# Editing a minibinder against a GNAT family N-acetyltransferase

The target was a GNAT family N-acetyltransferase from Micrococcaceae.

Target sequence: MTTTLTLLDPAGPDREALTDPTPLFDLRVAERFRGRCLGVEILTALTRHVFETMPDVDRFEGQTREDNSPMLRTFQRAGWVKEAHYRRGWPVEGGEPVASVAYAMLRQDWENGTTTPVPWE

Starting minibinder: MDFFREGITPREYRRARRLARRNPEYRRLFEEYERRLREGEIVIALILPDGFIPLDVVPPSER

In silico complex, binder last:
């Protein structure tokens, strides 16, 4: 089953006129959809959309809280690679900040079906 | 109840919201995006320093 994304408004602002080649994304999913494979399907479709419609983009990245296990699994299952751990980088209302973790997919890996590791050491 | 925010930090989202609200071309799209979120829909957007591009899911049965 292949999930496809489209512009919400086809007559809206031109995505090709934007100047920064490193897009971010926002995905908000109701709790009733958690625990399904929907996240992986959407992230995979979003990655395809970015690389197919933004030819100058070489990498696509995202962040989540360290304790957001479903999103961590989503990144990993979609073939994204962890690139950063930001200690106390995610503010929590009414509590202590938690770590933010960053994942990314490289265009070359997406095109070739490969996984380029991060040289952590 | 708020949805889980995935892909972008709260600080990055607040910056994107500020920029979208300042630009007439993005403001209407951003307001629709937040309306859909309040109504419990799944919402997806690409976020760029000078742009806000909401997307929608095409269900497989409709292709």

All structures and effects on binding were computed, not measured, and reflect how a structure prediction model judged each interface.

## Round 1: glutamate 6 to lysine, leucine 46 to phenylalanine

The starting design was the first template, the best design so far against which edits were compared. Its loop residue Glu6 touched target Met71 and formed a backbone hydrogen bond with target Leu27. Its Leu46, on the first strand, rested against the target's Leu46, Val50 and Phe60.

The variant was far less likely to bind, by the model. It could not be placed reliably, leaving the charge reversal and the added bulk as possible causes.

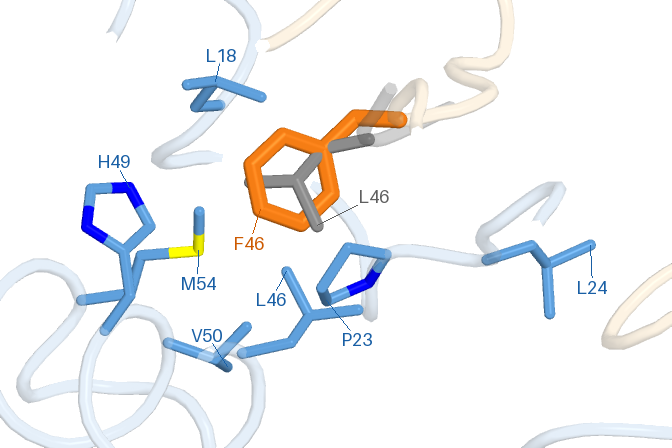
Leucine 46 to phenylalanine near target Leu46, His49 and Val50, with the old side chain gray, the new one orange and target residues blue. These views use one predicted model apiece and draw its polar contacts as dashes; the discussion ignores those that don't recur across predictions.

## Round 2: isoleucine 47 to arginine, proline 49 to lysine

Binder Ile47 paired its backbone with target Leu24 and lay against target Leu24, Phe25 and Asp26. In the following loop, Pro49 touched target Asp20.

The pair was predicted to be strongly deleterious. No dependable complex emerged, though a charged arginine may have suited the partly hydrophobic site poorly.

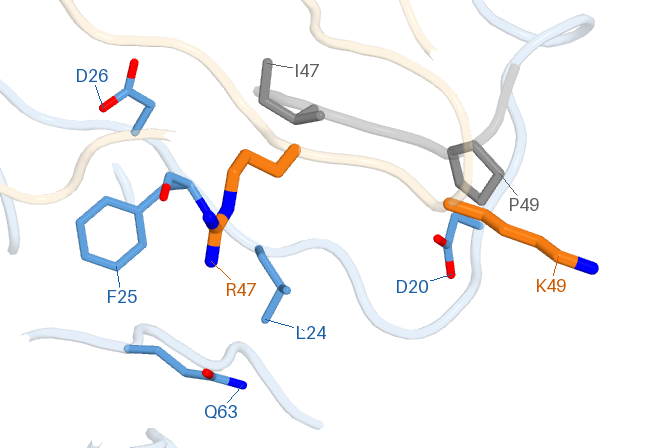
Isoleucine 47 to arginine and proline 49 to lysine, with target Asp20, Leu24, Phe25 and Asp26.

## Round 3: phenylalanine 3 to isoleucine, glutamate 25 to alanine

Near the binder's N-terminus, Phe3 covered target Arg28, Val29 and Ala30, while binder Glu25 only grazed target Pro13.

By the model, these edits made binding less likely. Ile3 retained only target Arg28, Ala25 brushed target Asp9, and binder Tyr13 and Leu29 lost contact with target Arg28 and Pro13, respectively. Smaller side chains may have covered too little surface, but their effects were not separated.

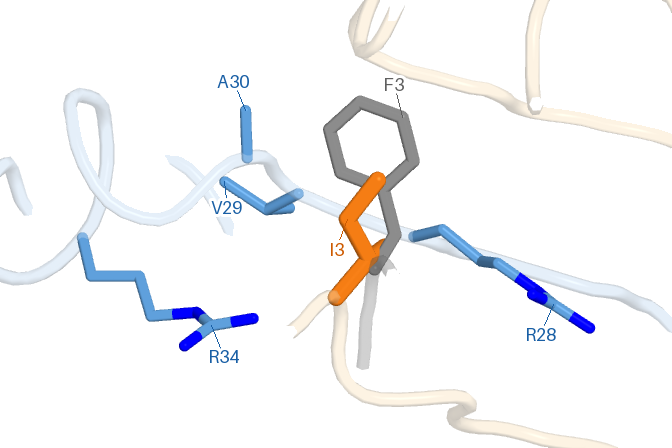
Phenylalanine 3 to isoleucine beside target Arg28, Val29 and Ala30.

## Round 4: isoleucine 44 to valine, leucine 48 to tyrosine

Both positions lay on the binder's first strand. Ile44 contacted the target's Leu5, Leu27, Ile42 and Leu46, and Leu48 contacted target Leu18 and Pro23.

The combination was predicted to be beneficial and became the template. Val44 kept only target Leu46, whereas Tyr48 added target Arg15 and Met54 to the leucine's partners. The broad ring plausibly filled this region better, although neither edit was tested alone.

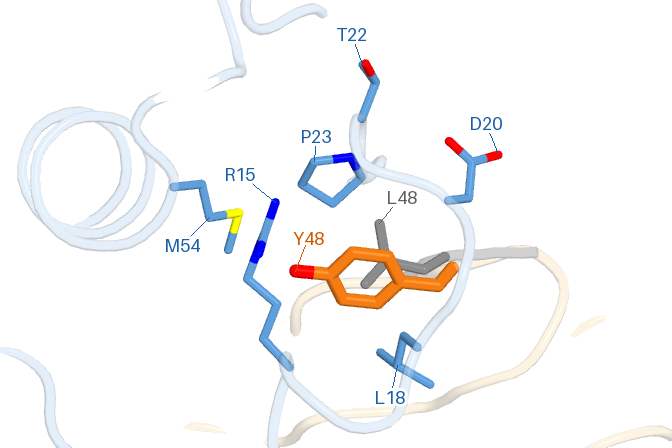
Leucine 48 to tyrosine among target Arg15, Leu18, Pro23 and Met54.

## Round 5: glutamate 25 to arginine, aspartate 56 to glutamate

Binder Glu25 made only glancing contact with target Pro13. On the second strand, Asp56 touched target Leu8 and formed a backbone hydrogen bond with target Thr6.

This design was more likely to bind, by the model, and both edits were carried forward. Arg25 formed a salt bridge with target Glu16, Glu56 bonded to the backbone of target Leu8, and binder Glu6 gained a salt bridge with target Arg28. Better charge pairing may have contributed.

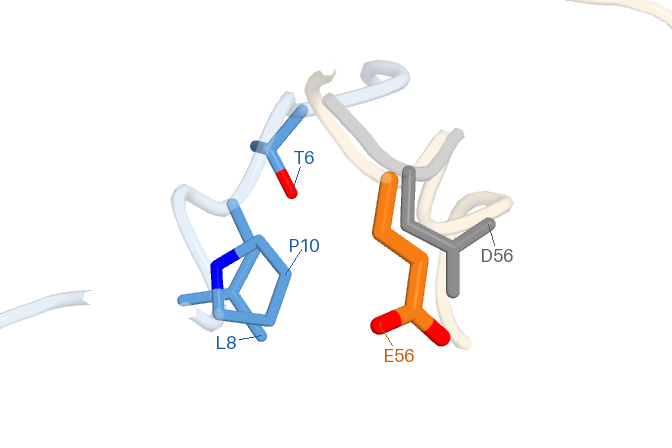
Aspartate 56 to glutamate near target Thr6 and Leu8.

## Round 6: leucine 55 to arginine, arginine 63 to histidine

On the binder's second strand, Leu55 sat against target Leu7, Asp9 and His49. The terminal Arg63 touched target Met1.

The predicted effect was strongly deleterious. Arg55 formed a salt bridge with target Asp9 but left His49, and His63 met target Thr2. The binder shifted, losing the bonds from its Arg5 to target Thr74 and its Glu6 to target Arg28. The new ion pair apparently did not offset this rearrangement.

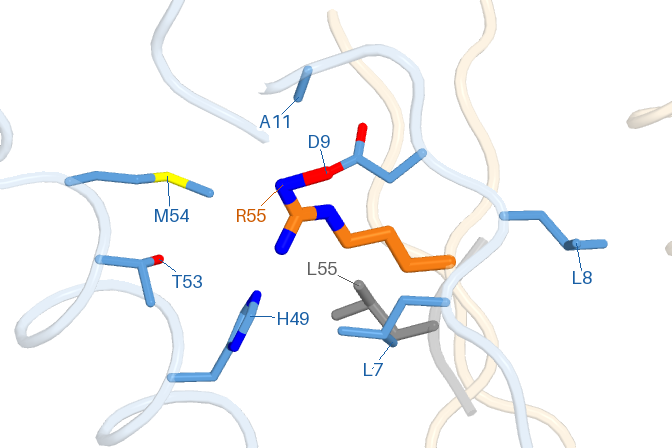
Leucine 55 to arginine with target Leu7, Asp9 and His49.

## Round 7: isoleucine 8 to phenylalanine

The binder's loop residue Ile8 nestled against target Leu24 and Asp26, its backbone bonded to target Gln63.

This single edit left the design far less likely to bind, by the model. No trustworthy placement was found, possibly because the rigid ring was too large for the site.

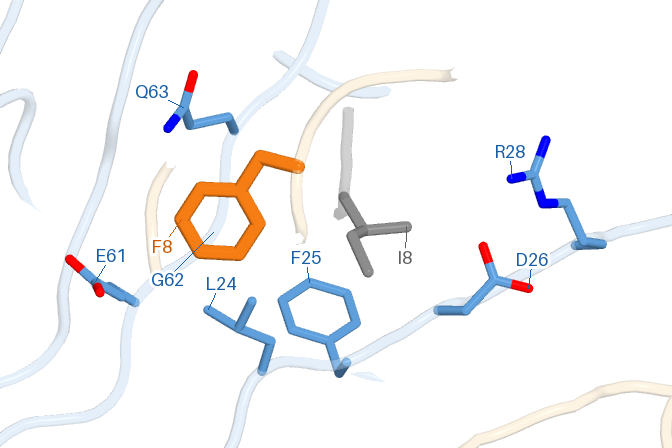
Isoleucine 8 to phenylalanine, overlaid on the template's pose near target Leu24, Asp26 and Gln63.

## Round 8: proline 49 to lysine

Binder Pro49, just beyond the first strand, lay against target Asp20.

On its own, this edit was predicted to be beneficial, and it entered the template. Lys49 scarcely reached target Asp20, while binder Tyr13, Leu29 and Ile47 gained contacts with target Arg28, Asp9 and Phe25, respectively. Other contacts were lost, so the cause was unclear; a more flexible loop was one possibility. The result pointed to Arg47 as the likelier liability in round 2, although that template differed.

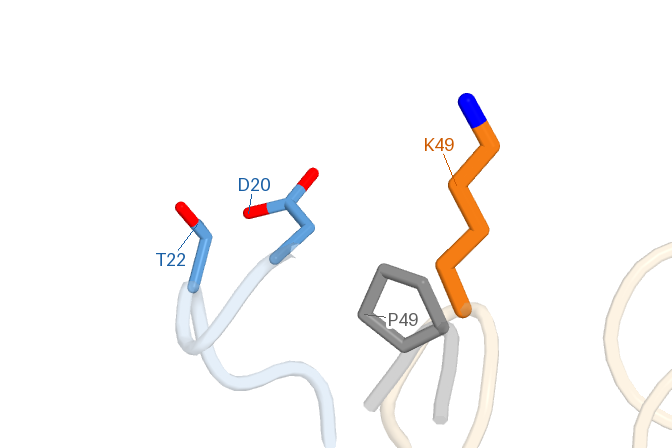
Proline 49 to lysine near target Asp20 and Thr22.

## Round 9: tyrosine 33 to leucine, leucine 55 to glutamine

From the binder's second helix, Tyr33 hydrogen-bonded to target Asp26. Binder Leu55 now lay along target Leu5, Thr6 and Leu7.

The model rated the variant far less likely to bind and gave it no reliable position. Losing either the hydroxyl group or the hydrophobic side chain could have been responsible.

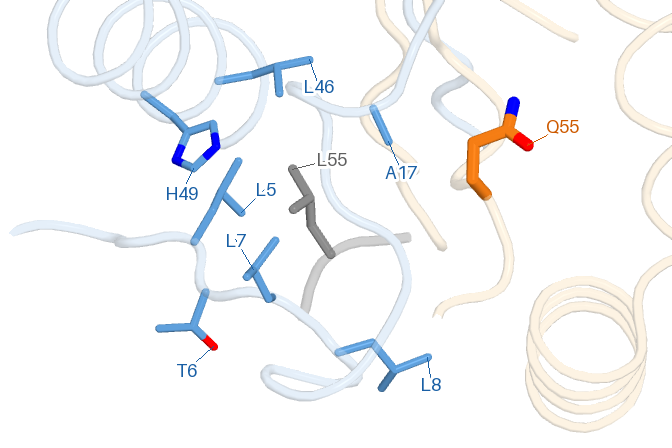
Leucine 55 to glutamine, overlaid on the template's pose beside target Leu5, Thr6 and Leu7.

## Round 10: tyrosine 26 to leucine, valine 58 to isoleucine

Tyr26, on the binder's second helix, rested on target Pro13. On the second strand, Val58 formed a backbone hydrogen bond with target Thr4.

Together the edits were predicted to be highly deleterious. Ile58 preserved its bond, but Leu26 had no consistent target partner, and binder Leu29 also left target Pro13. Aromatic rings stack well on proline, so losing the tyrosine may have loosened the helix from the target.

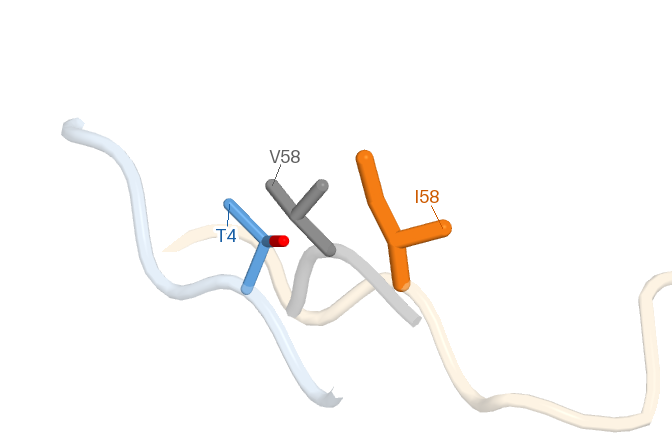
Valine 58 to isoleucine beside target Thr4, with the template overlaid on the new pose.

## Round 11: arginine 5 to glutamine, leucine 55 to glutamine

Binder Arg5 reached target Pro70, Met71 and Thr74, hydrogen-bonding to Thr74 and to the backbone of target Val29. Binder Leu55 contacted target Leu5, Thr6 and Leu7.

Binding became much less likely, by the model. Gln5 lost those partners and only skimmed target Asp26, Leu27, Arg28 and Asn68, while Gln55 kept just target Leu7. Shorter reach at one site and added polarity at the other could both have mattered.

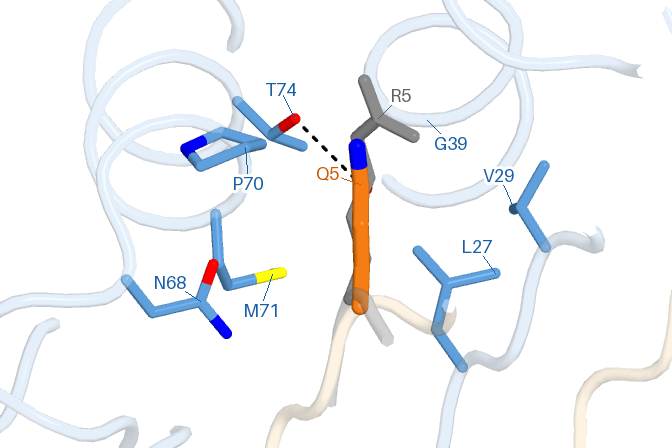
Arginine 5 to glutamine among target Val29, Pro70, Met71 and Thr74.

## Round 12: tyrosine 33 to leucine

This round changed only binder Tyr33, a hydrogen-bond partner of target Asp26.

The edit was predicted to be strongly deleterious. Leu33 lightly touched target Leu8, and binder Tyr13 and Val43 lost contact with target Asp26 and Arg28, respectively. The tyrosine's bond, which leucine cannot make, probably organized this region. Its loss could also have accounted for round 9.

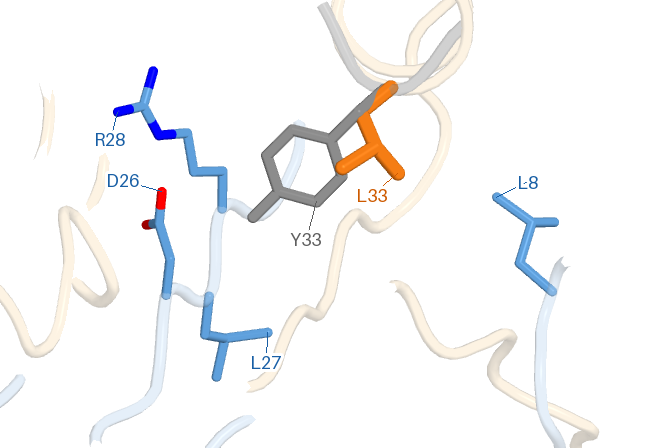
Tyrosine 33 to leucine near target Leu8, Asp26 and Arg28.

## Round 13: proline 60 to isoleucine, glutamate 62 to valine

In the binder's tail, Pro60 lay against target Met1, Thr2 and Thr3, and Glu62 had no persistent target contact.

By the model, the variant was far less likely to bind. Ile60 grazed target Thr3 and Thr4, and Val62 made faint contact with target Met1, Arg36 and Leu38. Proline's rigidity may have held the tail against the target's N-terminus.

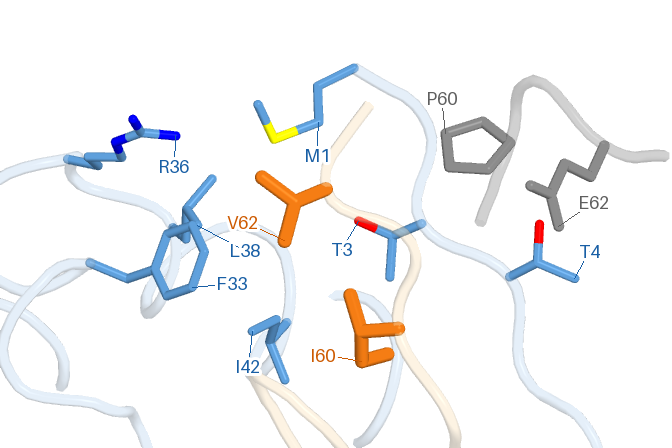
Proline 60 to isoleucine and glutamate 62 to valine near target Met1, Thr3, Thr4 and Leu38, with the template overlaid on the new pose.

## Round 14: arginine 36 to tryptophan, isoleucine 42 to glutamate

Arg36, on the binder's second helix, just reached target Leu8. The binder's Ile42, preceding its first strand, contacted target Val29 and Phe33.

A large deleterious effect was predicted. Trp36 settled onto target Leu8, while Glu42 lay against target Phe33 and Leu38. Placing a carboxylate among hydrophobic residues was the likelier cost, though it was not tested separately.

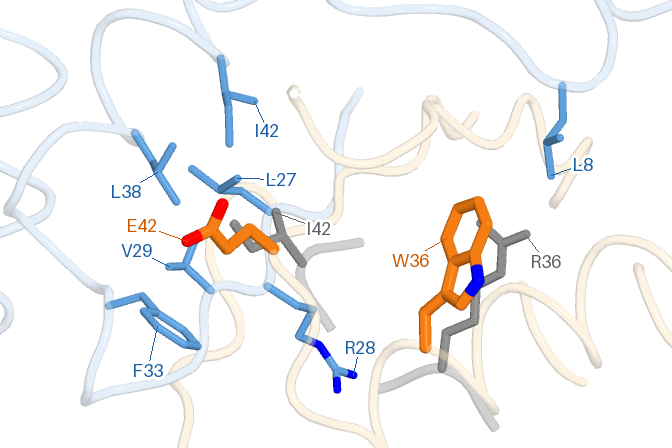
Arginine 36 to tryptophan and isoleucine 42 to glutamate, with target Leu8, Val29, Phe33 and Leu38.

## Round 15: glutamate 56 to aspartate

This edit restored the starting residue. In the current template, binder Glu56 touched target Leu8 and paired its backbone with target Thr6.

The reversion was far less likely to bind, by the model. Asp56 bonded to the backbone of target Leu8 instead, and binder Tyr26 and Leu29 left target Pro13. Both acids had shown each backbone pairing, so that switch did not explain the result. Glutamate's greater strand propensity might, and it may also have helped in round 5.

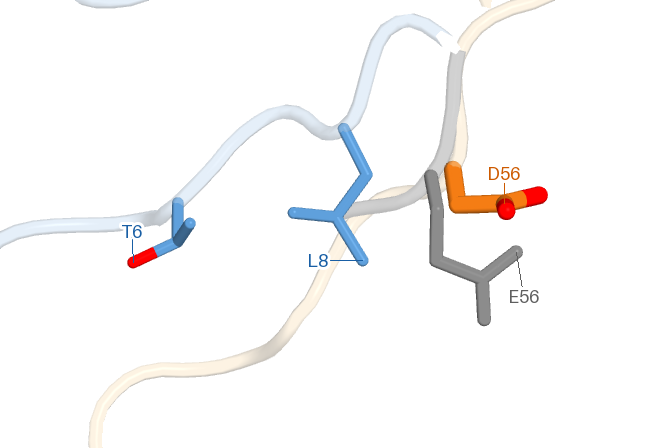
Glutamate 56 to aspartate beside target Thr6 and Leu8.

## Round 16: leucine 29 to alanine, alanine 45 to leucine

Binder Leu29, on the second helix, touched target Asp9 and Pro13. On the first strand, Ala45 paired its backbone with target Asp26.

The exchange was predicted to be severely deleterious. Both positions kept their partners, but binder Tyr13, Ile42 and Val43 lost contact with target Asp26, Val29 and Arg28, respectively. Extra bulk at position 45 or a gap at position 29 may have disturbed the neighbors.

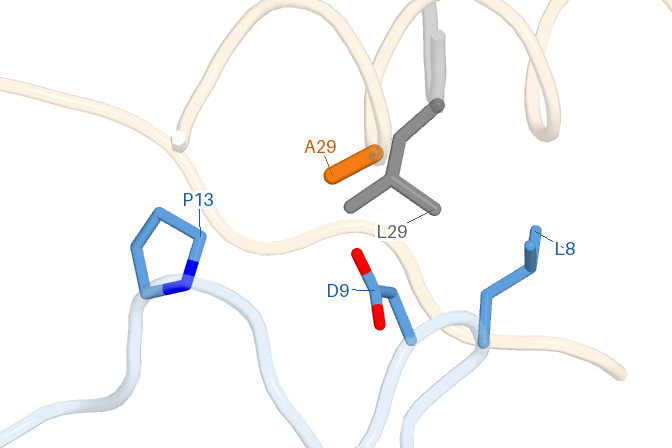
Leucine 29 to alanine near target Asp9 and Pro13.

## Round 17: threonine 9 to valine, leucine 46 to phenylalanine

Binder Thr9, just before the first helix, touched target Gln63 and Trp90. The binder's Leu46 met the target's Leu46 and Phe60.

These edits made binding far less likely, by the model. Val9 kept its partners and Phe46 added target His49 and Val50, but binder Val44 left target Leu27, and Ile47 left target Leu24 and Phe25. The ring may have pried the strand away, consistent with round 1, although Val9 also lacked a hydroxyl that could cap the helix.

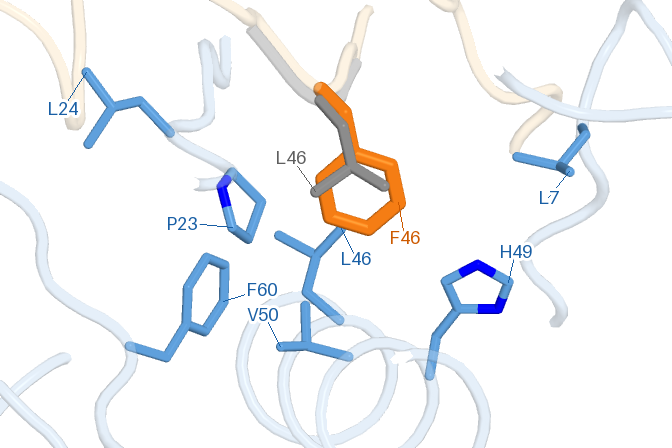
Leucine 46 to phenylalanine among target Leu46, His49, Val50 and Phe60.

## The final design

The round 8 template was the best overall. With Arg25, Val44, Tyr48, Lys49 and Glu56, it was far more likely to bind than the starting design, by the model, and its interface was confidently predicted.

Final sequence: MDFFREGITPREYRRARRLARRNPRYRRLFEEYERRLREGEIVVALIYKDGFIPLEVVPPSER

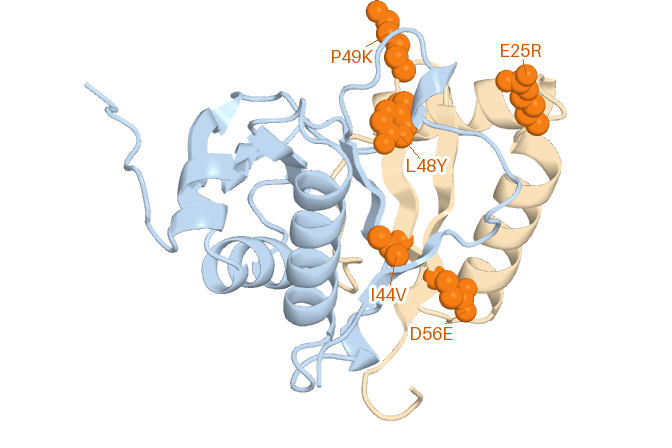
The final complex, with the target pale blue, the binder pale orange and side chains that differ from the start as orange spheres.

## What the predictions favor

The predictions favored a binder that paired backbones with two target strands: binder Val43, Ala45 and Ile47 with target Arg28, Asp26 and Leu24, and binder Pro54, Glu56 and Val58 with target Leu8, Thr6 and Thr4.

Single edits gave the clearest preferences. These were for binder Tyr33 over leucine, hydrogen-bonding to target Asp26; compact Ile8 over phenylalanine, beside target Leu24; Glu56 over aspartate; and Lys49 over proline.

Paired edits more tentatively favored aliphatic side chains at binder positions 42, 44, 46, 47 and 55, and a small one at 45. They also supported aromatic Tyr48 near target Leu18 and Pro23, Tyr26 and Leu29 on target Pro13, a long Arg5 reaching target Thr74, a positive charge at binder position 25, and Pro60 at the target's N-terminus.

The changes to avoid, by the model, were charged or polar groups at the hydrophobic sites and added bulk at binder positions 8 and, probably, 45 and 46. A new salt bridge or wider local contact often accompanied a worse prediction when neighboring contacts were lost.